# Tuning a nanobody against a RelE/ParE family toxin

The target is a type II toxin-antitoxin system RelE/ParE family toxin from Capnocytophaga.

Target sequence: MWDVRWSFEAESQYIDILSFWIEHNFSNTYSQKIMKAVEEAEETLSQNPYIAEEKEDCKNGIYFKYRKIVILRNFSLIYIVREAVEIVAFWDNRQDPQKLEI

Starting nanobody, numbered sequentially along its chain: QVQLQESGGGLVQAGGSLRLSCAASGSISGFFFATWYRQAPGKQREWVATMFRGGRVTYASSVEGRFTLSRDNAKNTVYLQMNSLKPEDTAVYYCNLWLNSEDYWGQGTQVTVSS

Backbone model:
Amino acid sequence: MWDVRWSFEAESQYIDILSFWIEHNFSNTYSQKIMKAVEEAEETLSQNPYIAEEKEDCKNGIYFKYRKIVILRNFSLIYIVREAVEIVAFWDNRQDPQKLEI
Amino acid sequence: QVQLQESGGGLVQAGGSLRLSCAASGSISGFFFATWYRQAPGKQREWVATMFRGGRVTYASSVEGRFTLSRDNAKNTVYLQMNSLKPEDTAVYYCNLWLNSEDYWGQGTQVTVSS
């Protein structure tokens, strides 16, 4: 099984999204639903991180390769495979893609 | 199964301070977030503050600057330090933990702030 790790930036993005929905809803119920779906994705990646196809993109003139899983239709979990599965971003698909940090 | 018990509530004059405790019957080292909610009679439950693993804390705007959320893993306890208390802070305060992929709630502690 693969270790699954979150970068500092990805964990910050994840916590920001969970915080937003707690504040927006005055409840942690939807954030718990997000967390359960992310936990299921983490388990899937620990068993087979190659289930999503590799993609290439360019940000600030730098090309990089990544893989993506969609969570609850609304969130993207961005990762790369090295010695571990490294989650490098987590963002709401309704956010401006130009703000994504990898 | 983990059980949560809030304590530290009571009657206090406006401008005073209280520290609420949320003691768990087992280890809290596996928590993802700890949340305090409050509910005044006849009102909807209101989110107060959340601490995430790694130590990040976010507060409702009504309490930011006055309340501080902290934890002591050795005592399996989460704390809510409440300063500069106002009558509108009067409520039953509930502790919630997301711990080991499970949702746990305490039974609440009453805080009453007199003017």

Every structure and every effect on binding described here is a computed prediction, not a measurement.

## 1. What does T58K do?

The binder's T58, in CDR2, hydrogen-bonds to E23 on a target helix. What happens when a positively charged lysine faces that acid?

Result: The modelled interface is about as good as before, and the working design keeps T58. K58 forms a salt bridge with target E23 and rests against S19. The cost of stripping water from both charges may cancel the benefit of pairing them.

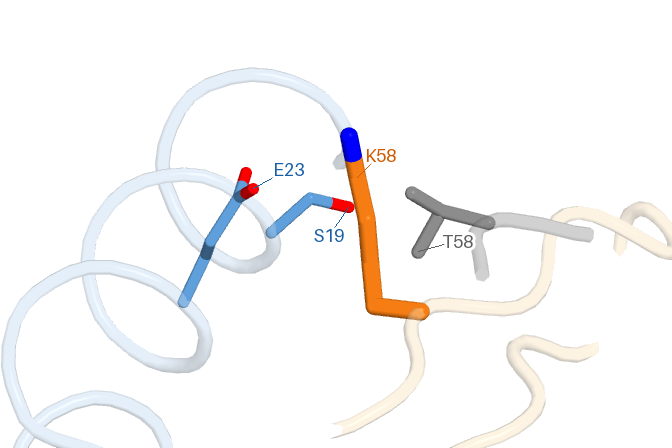
T58K beside target S19 and E23, with the old side chain in gray, the new one in orange and target residues in blue. The close-ups each come from a single predicted structure, whose polar contacts are dashed; some don't hold up in repeat predictions, and the text doesn't count them.

## 2. What about T58I?

Isoleucine is branched like threonine, but cannot make T58's hydrogen bond to target E23. How does a nonpolar side chain fare here?

Result: The modelled interface improves greatly, and T58I enters the working design. I58 lies against target S19, I22 and E23, while binder F32 gains contact with I15 and binder F33 with I22. Covering the helix around I22 with hydrocarbon seems to be worth more than a polar link to E23.

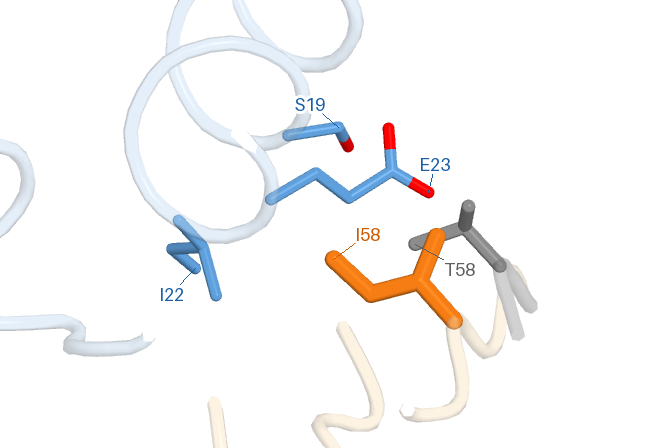
T58I with target S19, I22 and E23.

## 3. How does F32L/F33H/T50L fare?

In the binder's CDR1, F32 touches target Y14, I15, L18 and M35, and F33 touches target I22, N28, Q32 and M35. T50, in CDR2, meets target I22. What follows from replacing both phenyl rings and enlarging the threonine?

Result: The variant is predicted to weaken binding sharply and is set aside. No reliable binding pose emerges, so its contacts cannot be read. Reduced hydrophobic cover or crowding at position 50 could be responsible.

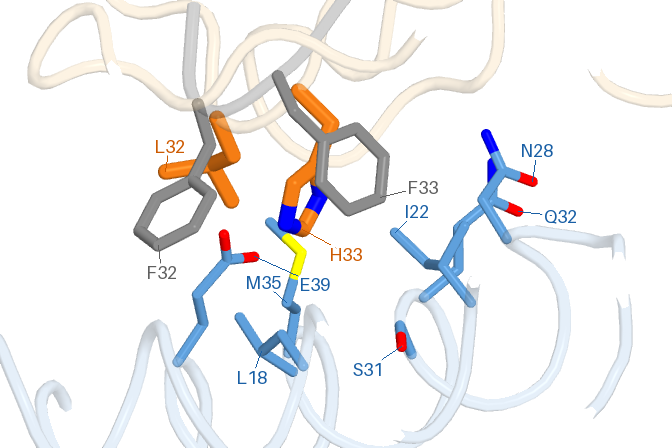
F33H and F32L laid onto the earlier design's pose, near target L18, I22, N28, Q32 and M35.

## 4. What happens with F33V/F52R/W98Y?

Binder F33 spans target I22, N28, Q32 and M35. F52, in CDR2, covers target I15, L18 and S19. W98, in CDR3, lies along target Q32, M35 and K36 and hydrogen-bonds to E39. What if two of these aromatics shrink and F52 becomes charged?

Result: The modelled interface deteriorates severely, so the working design keeps all three. The nanobody cannot be placed with confidence. Arginine plausibly suits the nonpolar I15 and L18 poorly, though its effect is not isolated.

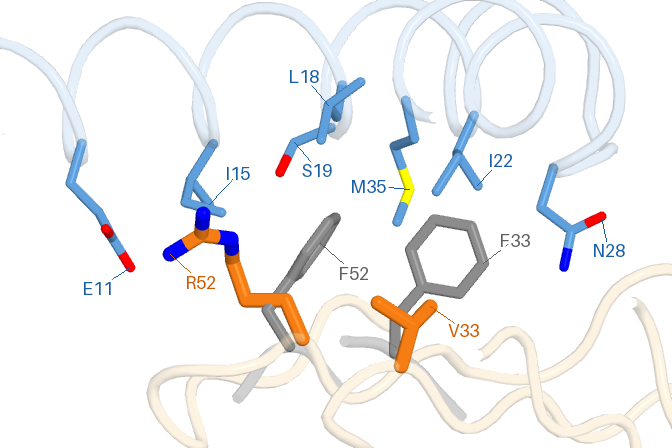
F52R and F33V superimposed on the earlier design's pose, with target I15, L18, S19, I22, N28 and M35.

## 5. What does F52L/R53K/D103Y do?

Binder F52 sits on target I15, L18 and S19, and its CDR2 neighbor R53 forms a salt bridge with target E11. In CDR3, D103 hydrogen-bonds to target Q32. How do two fairly conservative changes combine with an acid-to-aromatic swap?

Result: Predicted binding weakens greatly, and none of the changes is kept. With no dependable pose to inspect, contacts cannot explain the loss.

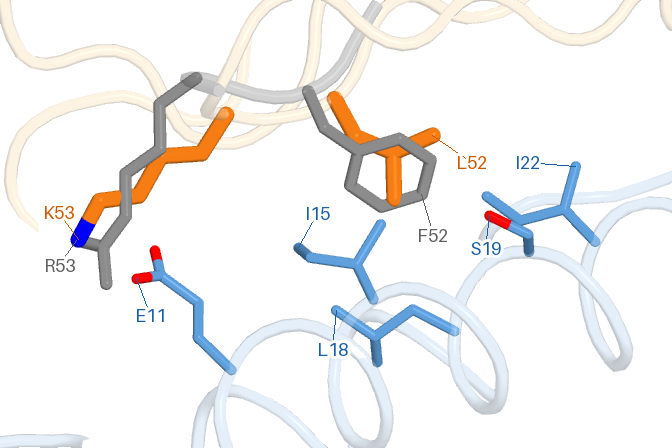
F52L and R53K near target E11, I15, L18, S19 and I22.

## 6. What about G54N?

Binder G54, in CDR2, has no side chain and no consistent contact with the target. What does asparagine do in its place?

Result: The change is predicted to strengthen binding and joins the working design alongside T58I. N54 rests against target I15. A compact side chain probably helps cover the edge of this hydrophobic patch while leaving its polar end available to water.

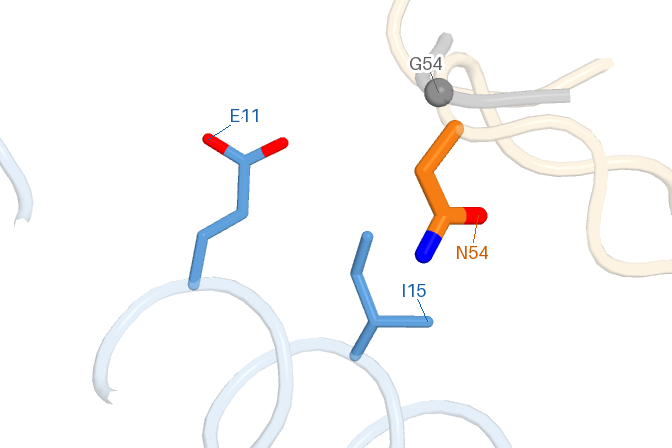
G54N beside target E11 and I15.

## 7. How does N54F fare?

The binder's N54 now touches target I15. What happens with a large hydrophobic ring there?

Result: The modelled interface deteriorates, and N54 stays. F54 meets target E11 instead of I15, although binder F52 gains contact with I22. The ring may be too bulky for the spot beside I15, and a charged glutamate is a poor partner for it.

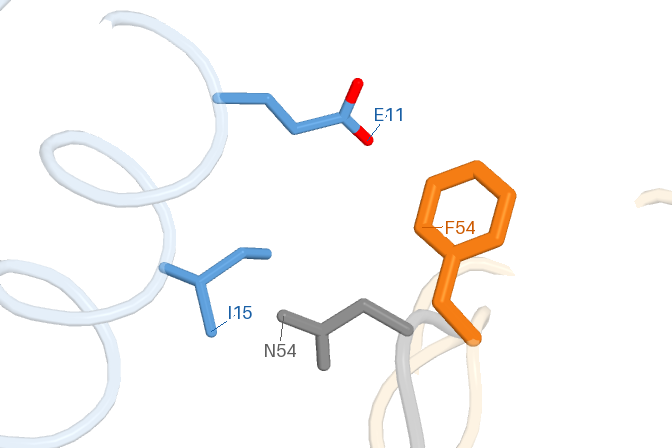
N54F with target E11 and I15.

## 8. What happens with F32M/R56K/E102R?

Binder F32 contacts target Y14, I15, L18 and M35. R56, in CDR2, pairs with target D16, while E102, in CDR3, has no steady partner. What comes of a flexible methionine, a different base and a charge reversal?

Result: Together they are predicted to weaken binding and are dropped. M32 keeps only target Y14 and M35, and target I22 trades contact with binder F33 for F52. K56 retains the salt bridge and adds a hydrogen bond to target S19, while R102 remains unengaged. Lost packing at position 32 is a likely cause, but this variant cannot establish it.

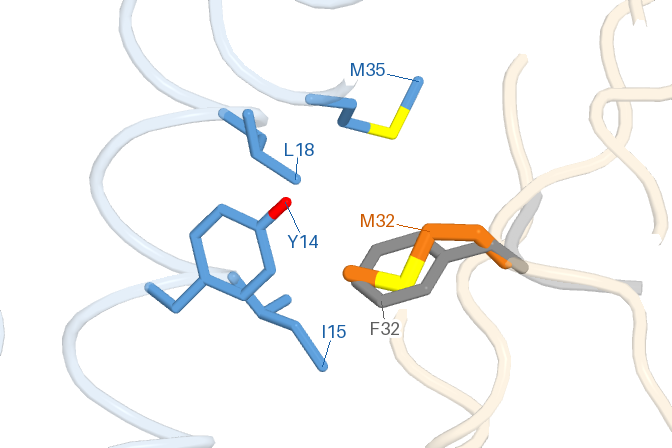
F32M among target Y14, I15, L18 and M35.

## 9. What does R56T do?

Threonine is short and neutral, so it cannot reproduce the salt bridge from binder R56 to target D16. How much does that pairing matter?

Result: Predicted binding holds about steady, and the working design retains R56. T56 only grazes target I15 and S19. The salt bridge apparently adds little, as is common when water competes for charged groups.

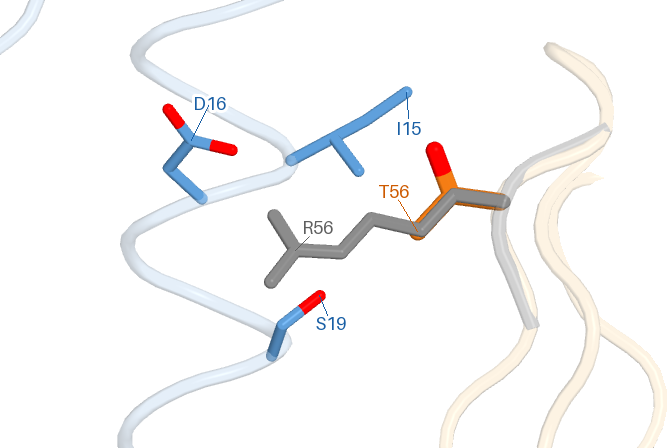
R56T near target I15, D16 and S19.

## 10. How does F32L/T35F/N54V fare?

Binder F32 covers target Y14, I15, L18 and M35. The binder's T35, in CDR1, hydrogen-bonds to target N28, and its N54 touches target I15. What if these positions take leucine, phenylalanine and valine?

Result: The modelled interface deteriorates drastically, and the variant is discarded. Its pose is too uncertain to assign contacts. F35 would replace a small hydrogen-bonding group with a bulky ring, a plausible problem, though the other changes may share the blame.

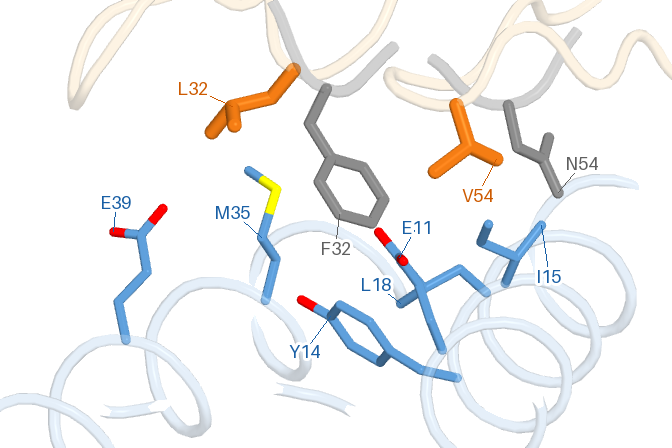
F32L and N54V with target E11, Y14, I15, L18 and M35.

## 11. What about F32M alone?

Binder F32 bridges target Y14, I15 and L18 on one helix and M35 on another. What does methionine do without the accompanying changes of variant 8?

Result: It is predicted to weaken binding greatly, so F32 remains. M32 again loses target I15 and L18, and new contacts from binder F52 to I22 and binder R56 to S19 do not compensate. In this design, a broad ring seems necessary to span the patch. The milder loss in variant 8 suggests that its other changes offset some of the damage.

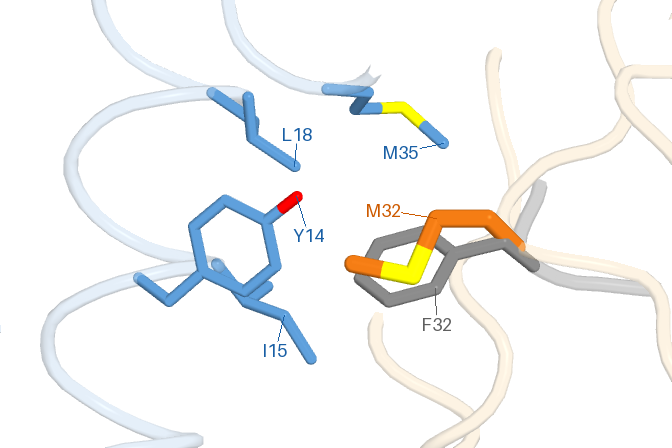
F32M alone, with target Y14, I15, L18 and M35.

## 12. What happens with F32M/F52V/R56F?

Binder F32 and F52 both touch target I15 and L18, while R56 pairs with target D16. What if both rings go and a new one appears at position 56?

Result: Predicted binding weakens steeply, leaving the working design as it is. No trustworthy pose is found. F32M is already harmful alone, and a short valine at 52 probably uncovers more of the same patch.

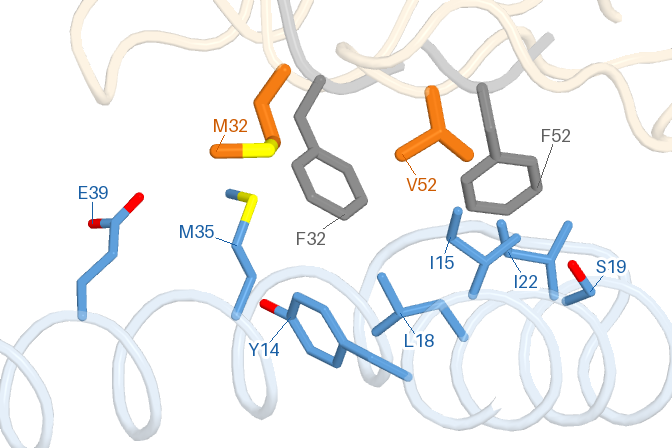
F32M and F52V near target Y14, I15, L18, S19, I22 and M35.

## 13. What does D103Y do alone?

Binder D103 hydrogen-bonds to target Q32 from CDR3. Tyrosine can also hydrogen-bond, but is larger and uncharged. How does it compare?

Result: The modelled interface deteriorates, and D103 is retained. Y103 both hydrogen-bonds to target Q32 and leans on it, but binder F33 loses contact with I22 and Q32. The ring may gain its own contact at the expense of CDR1 packing.

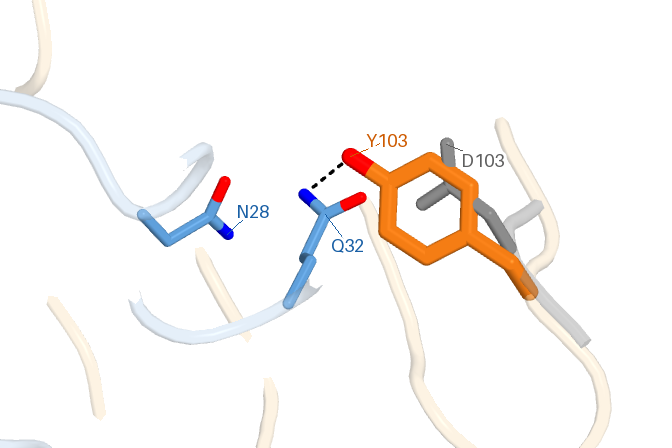
D103Y beside target N28 and Q32.

## 14. What about S101Y?

Binder S101, in CDR3, hydrogen-bonds to target E39. What happens when its hydroxyl moves to the end of an aromatic ring?

Result: The change is predicted to weaken binding sharply and is not kept. Y101 presses against target M35 and E39 without the hydrogen bond. Binder F52 gains target I22, but binder F32 loses Y14 and I15, and binder N96 loses its hydrogen bond to N28. Such scattered losses suggest that the bulk shifts how the nanobody sits.

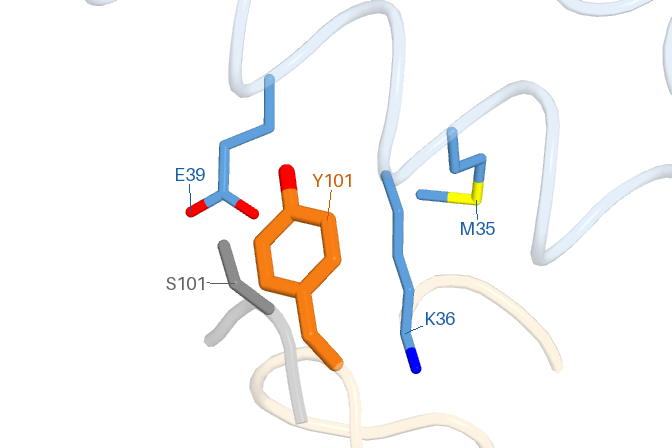
S101Y with target M35, K36 and E39.

## 15. How does F33M/R53W/R56K fare?

Binder F33 touches target I22, N28, Q32 and M35, while R53 and R56 form salt bridges with target E11 and D16, respectively. What happens when CDR1 gives up a ring, CDR2 gains one and position 56 stays positive?

Result: The modelled interface improves, and all three changes enter the working design. W53 spreads across target E11, Y14, I15, L18 and M35. M33 contacts target N28, S31, Q32 and M35. K56 keeps the salt bridge, touches target I15 and hydrogen-bonds to S19.

Nearby, binder F32 gives up target Y14, I15 and L18, while binder F31 picks up W6, E11 and Y14. Tryptophan appears to take over F32's job of covering the hydrophobic patch, although no single change can be credited with the gain.

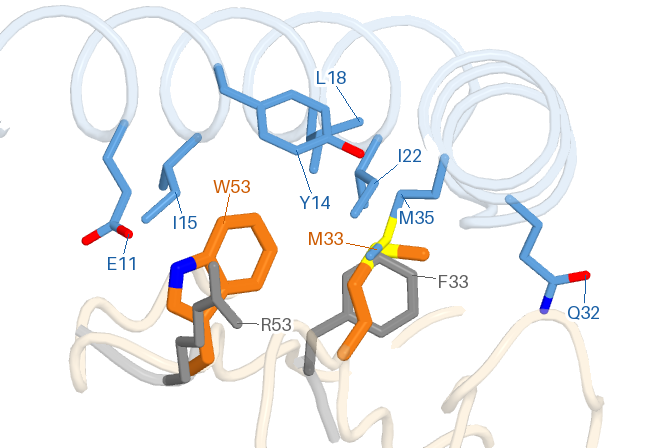
F33M and R53W among target E11, Y14, I15, L18, I22, Q32 and M35.

## 16. What happens with W98H/S101H/D103N?

In the binder's CDR3, W98 lies along target Q32, M35 and K36, S101 hydrogen-bonds to target E39, and D103 to target Q32. How do two histidines and an amide compare?

Result: The modelled interface neither improves nor deteriorates appreciably, and the changes are not adopted. H98 touches target M35 and K36 and hydrogen-bonds to E39. H101 keeps a backbone hydrogen bond with target E39 and reaches E40 and E43. N103 still bonds to target Q32, now joined by binder N96. The added polar contacts may balance the loss of tryptophan's broad surface.

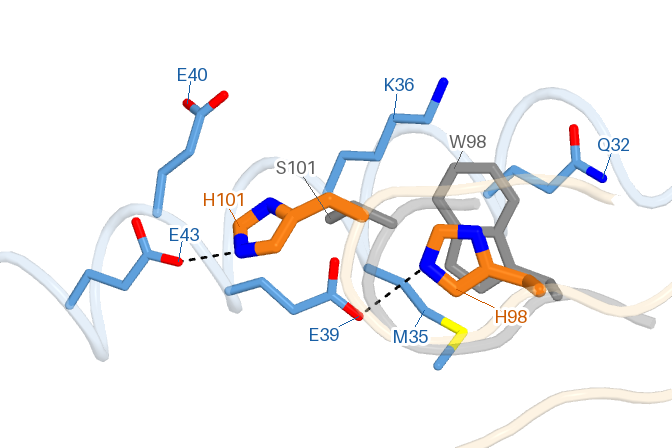
W98H and S101H with target Q32, M35, K36, E39, E40 and E43.

## 17. What does N54S do?

Binder N54 still rests on target I15. What does a shorter polar side chain do there?

Result: Predicted binding is essentially unchanged, and N54 stays. S54 only brushes target I15. Close contact may be dispensable now that binder W53 and K56 also cover that residue.

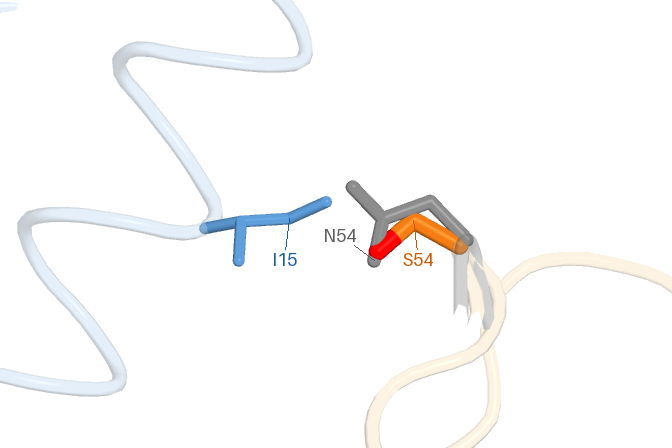
N54S beside target I15.

## What this target wants from a binder

The best design overall is variant 15, which carries F33M/R53W/G54N/R56K/T58I relative to the start. Its interface is modelled with confidence, and the changes together are predicted to strengthen binding greatly.

Final sequence: QVQLQESGGGLVQAGGSLRLSCAASGSISGFFMATWYRQAPGKQREWVATMFWNGKVIYASSVEGRFTLSRDNAKNTVYLQMNSLKPEDTAVYYCNLWLNSEDYWGQGTQVTVSS

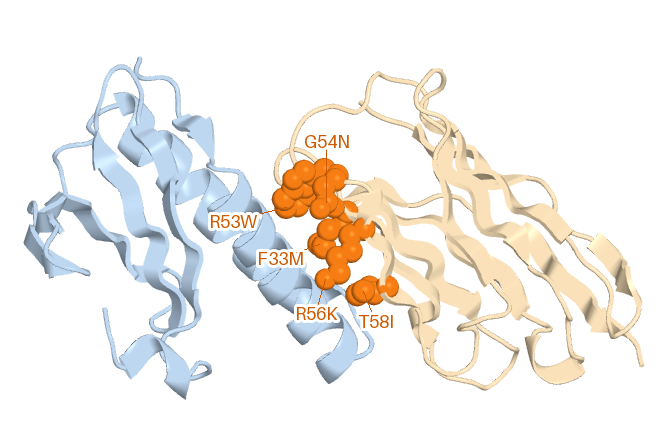
The whole final complex, with the target in pale blue, the binder in pale orange and side chains that differ from the start as orange spheres.

The predictions favor broad hydrophobic cover over target Y14, I15, L18, I22 and M35. The binder's aromatic F52 and W53 supply much of it, flanked by F31, M33, T50 and framework W47. The clearest single gain comes from nonpolar isoleucine at 58, where lysine offers no advantage over threonine. Position 54 favors a compact residue such as asparagine or serine.

Around that core, the favored designs keep hydrogen bonds from binder T35, Y37 and N96 to target N28, from binder D103 to Q32, and from binder S101 to E39, with binder W98 lying along the neighboring helix surface. Salt bridges appear less important: the one to target D16 can go at little predicted cost, and the one to E11 is absent from the final design.

The predictions argue against phenylalanine at binder position 54, tyrosine at 101 or 103, and removing a ring from target I15 and L18 unless another takes its place.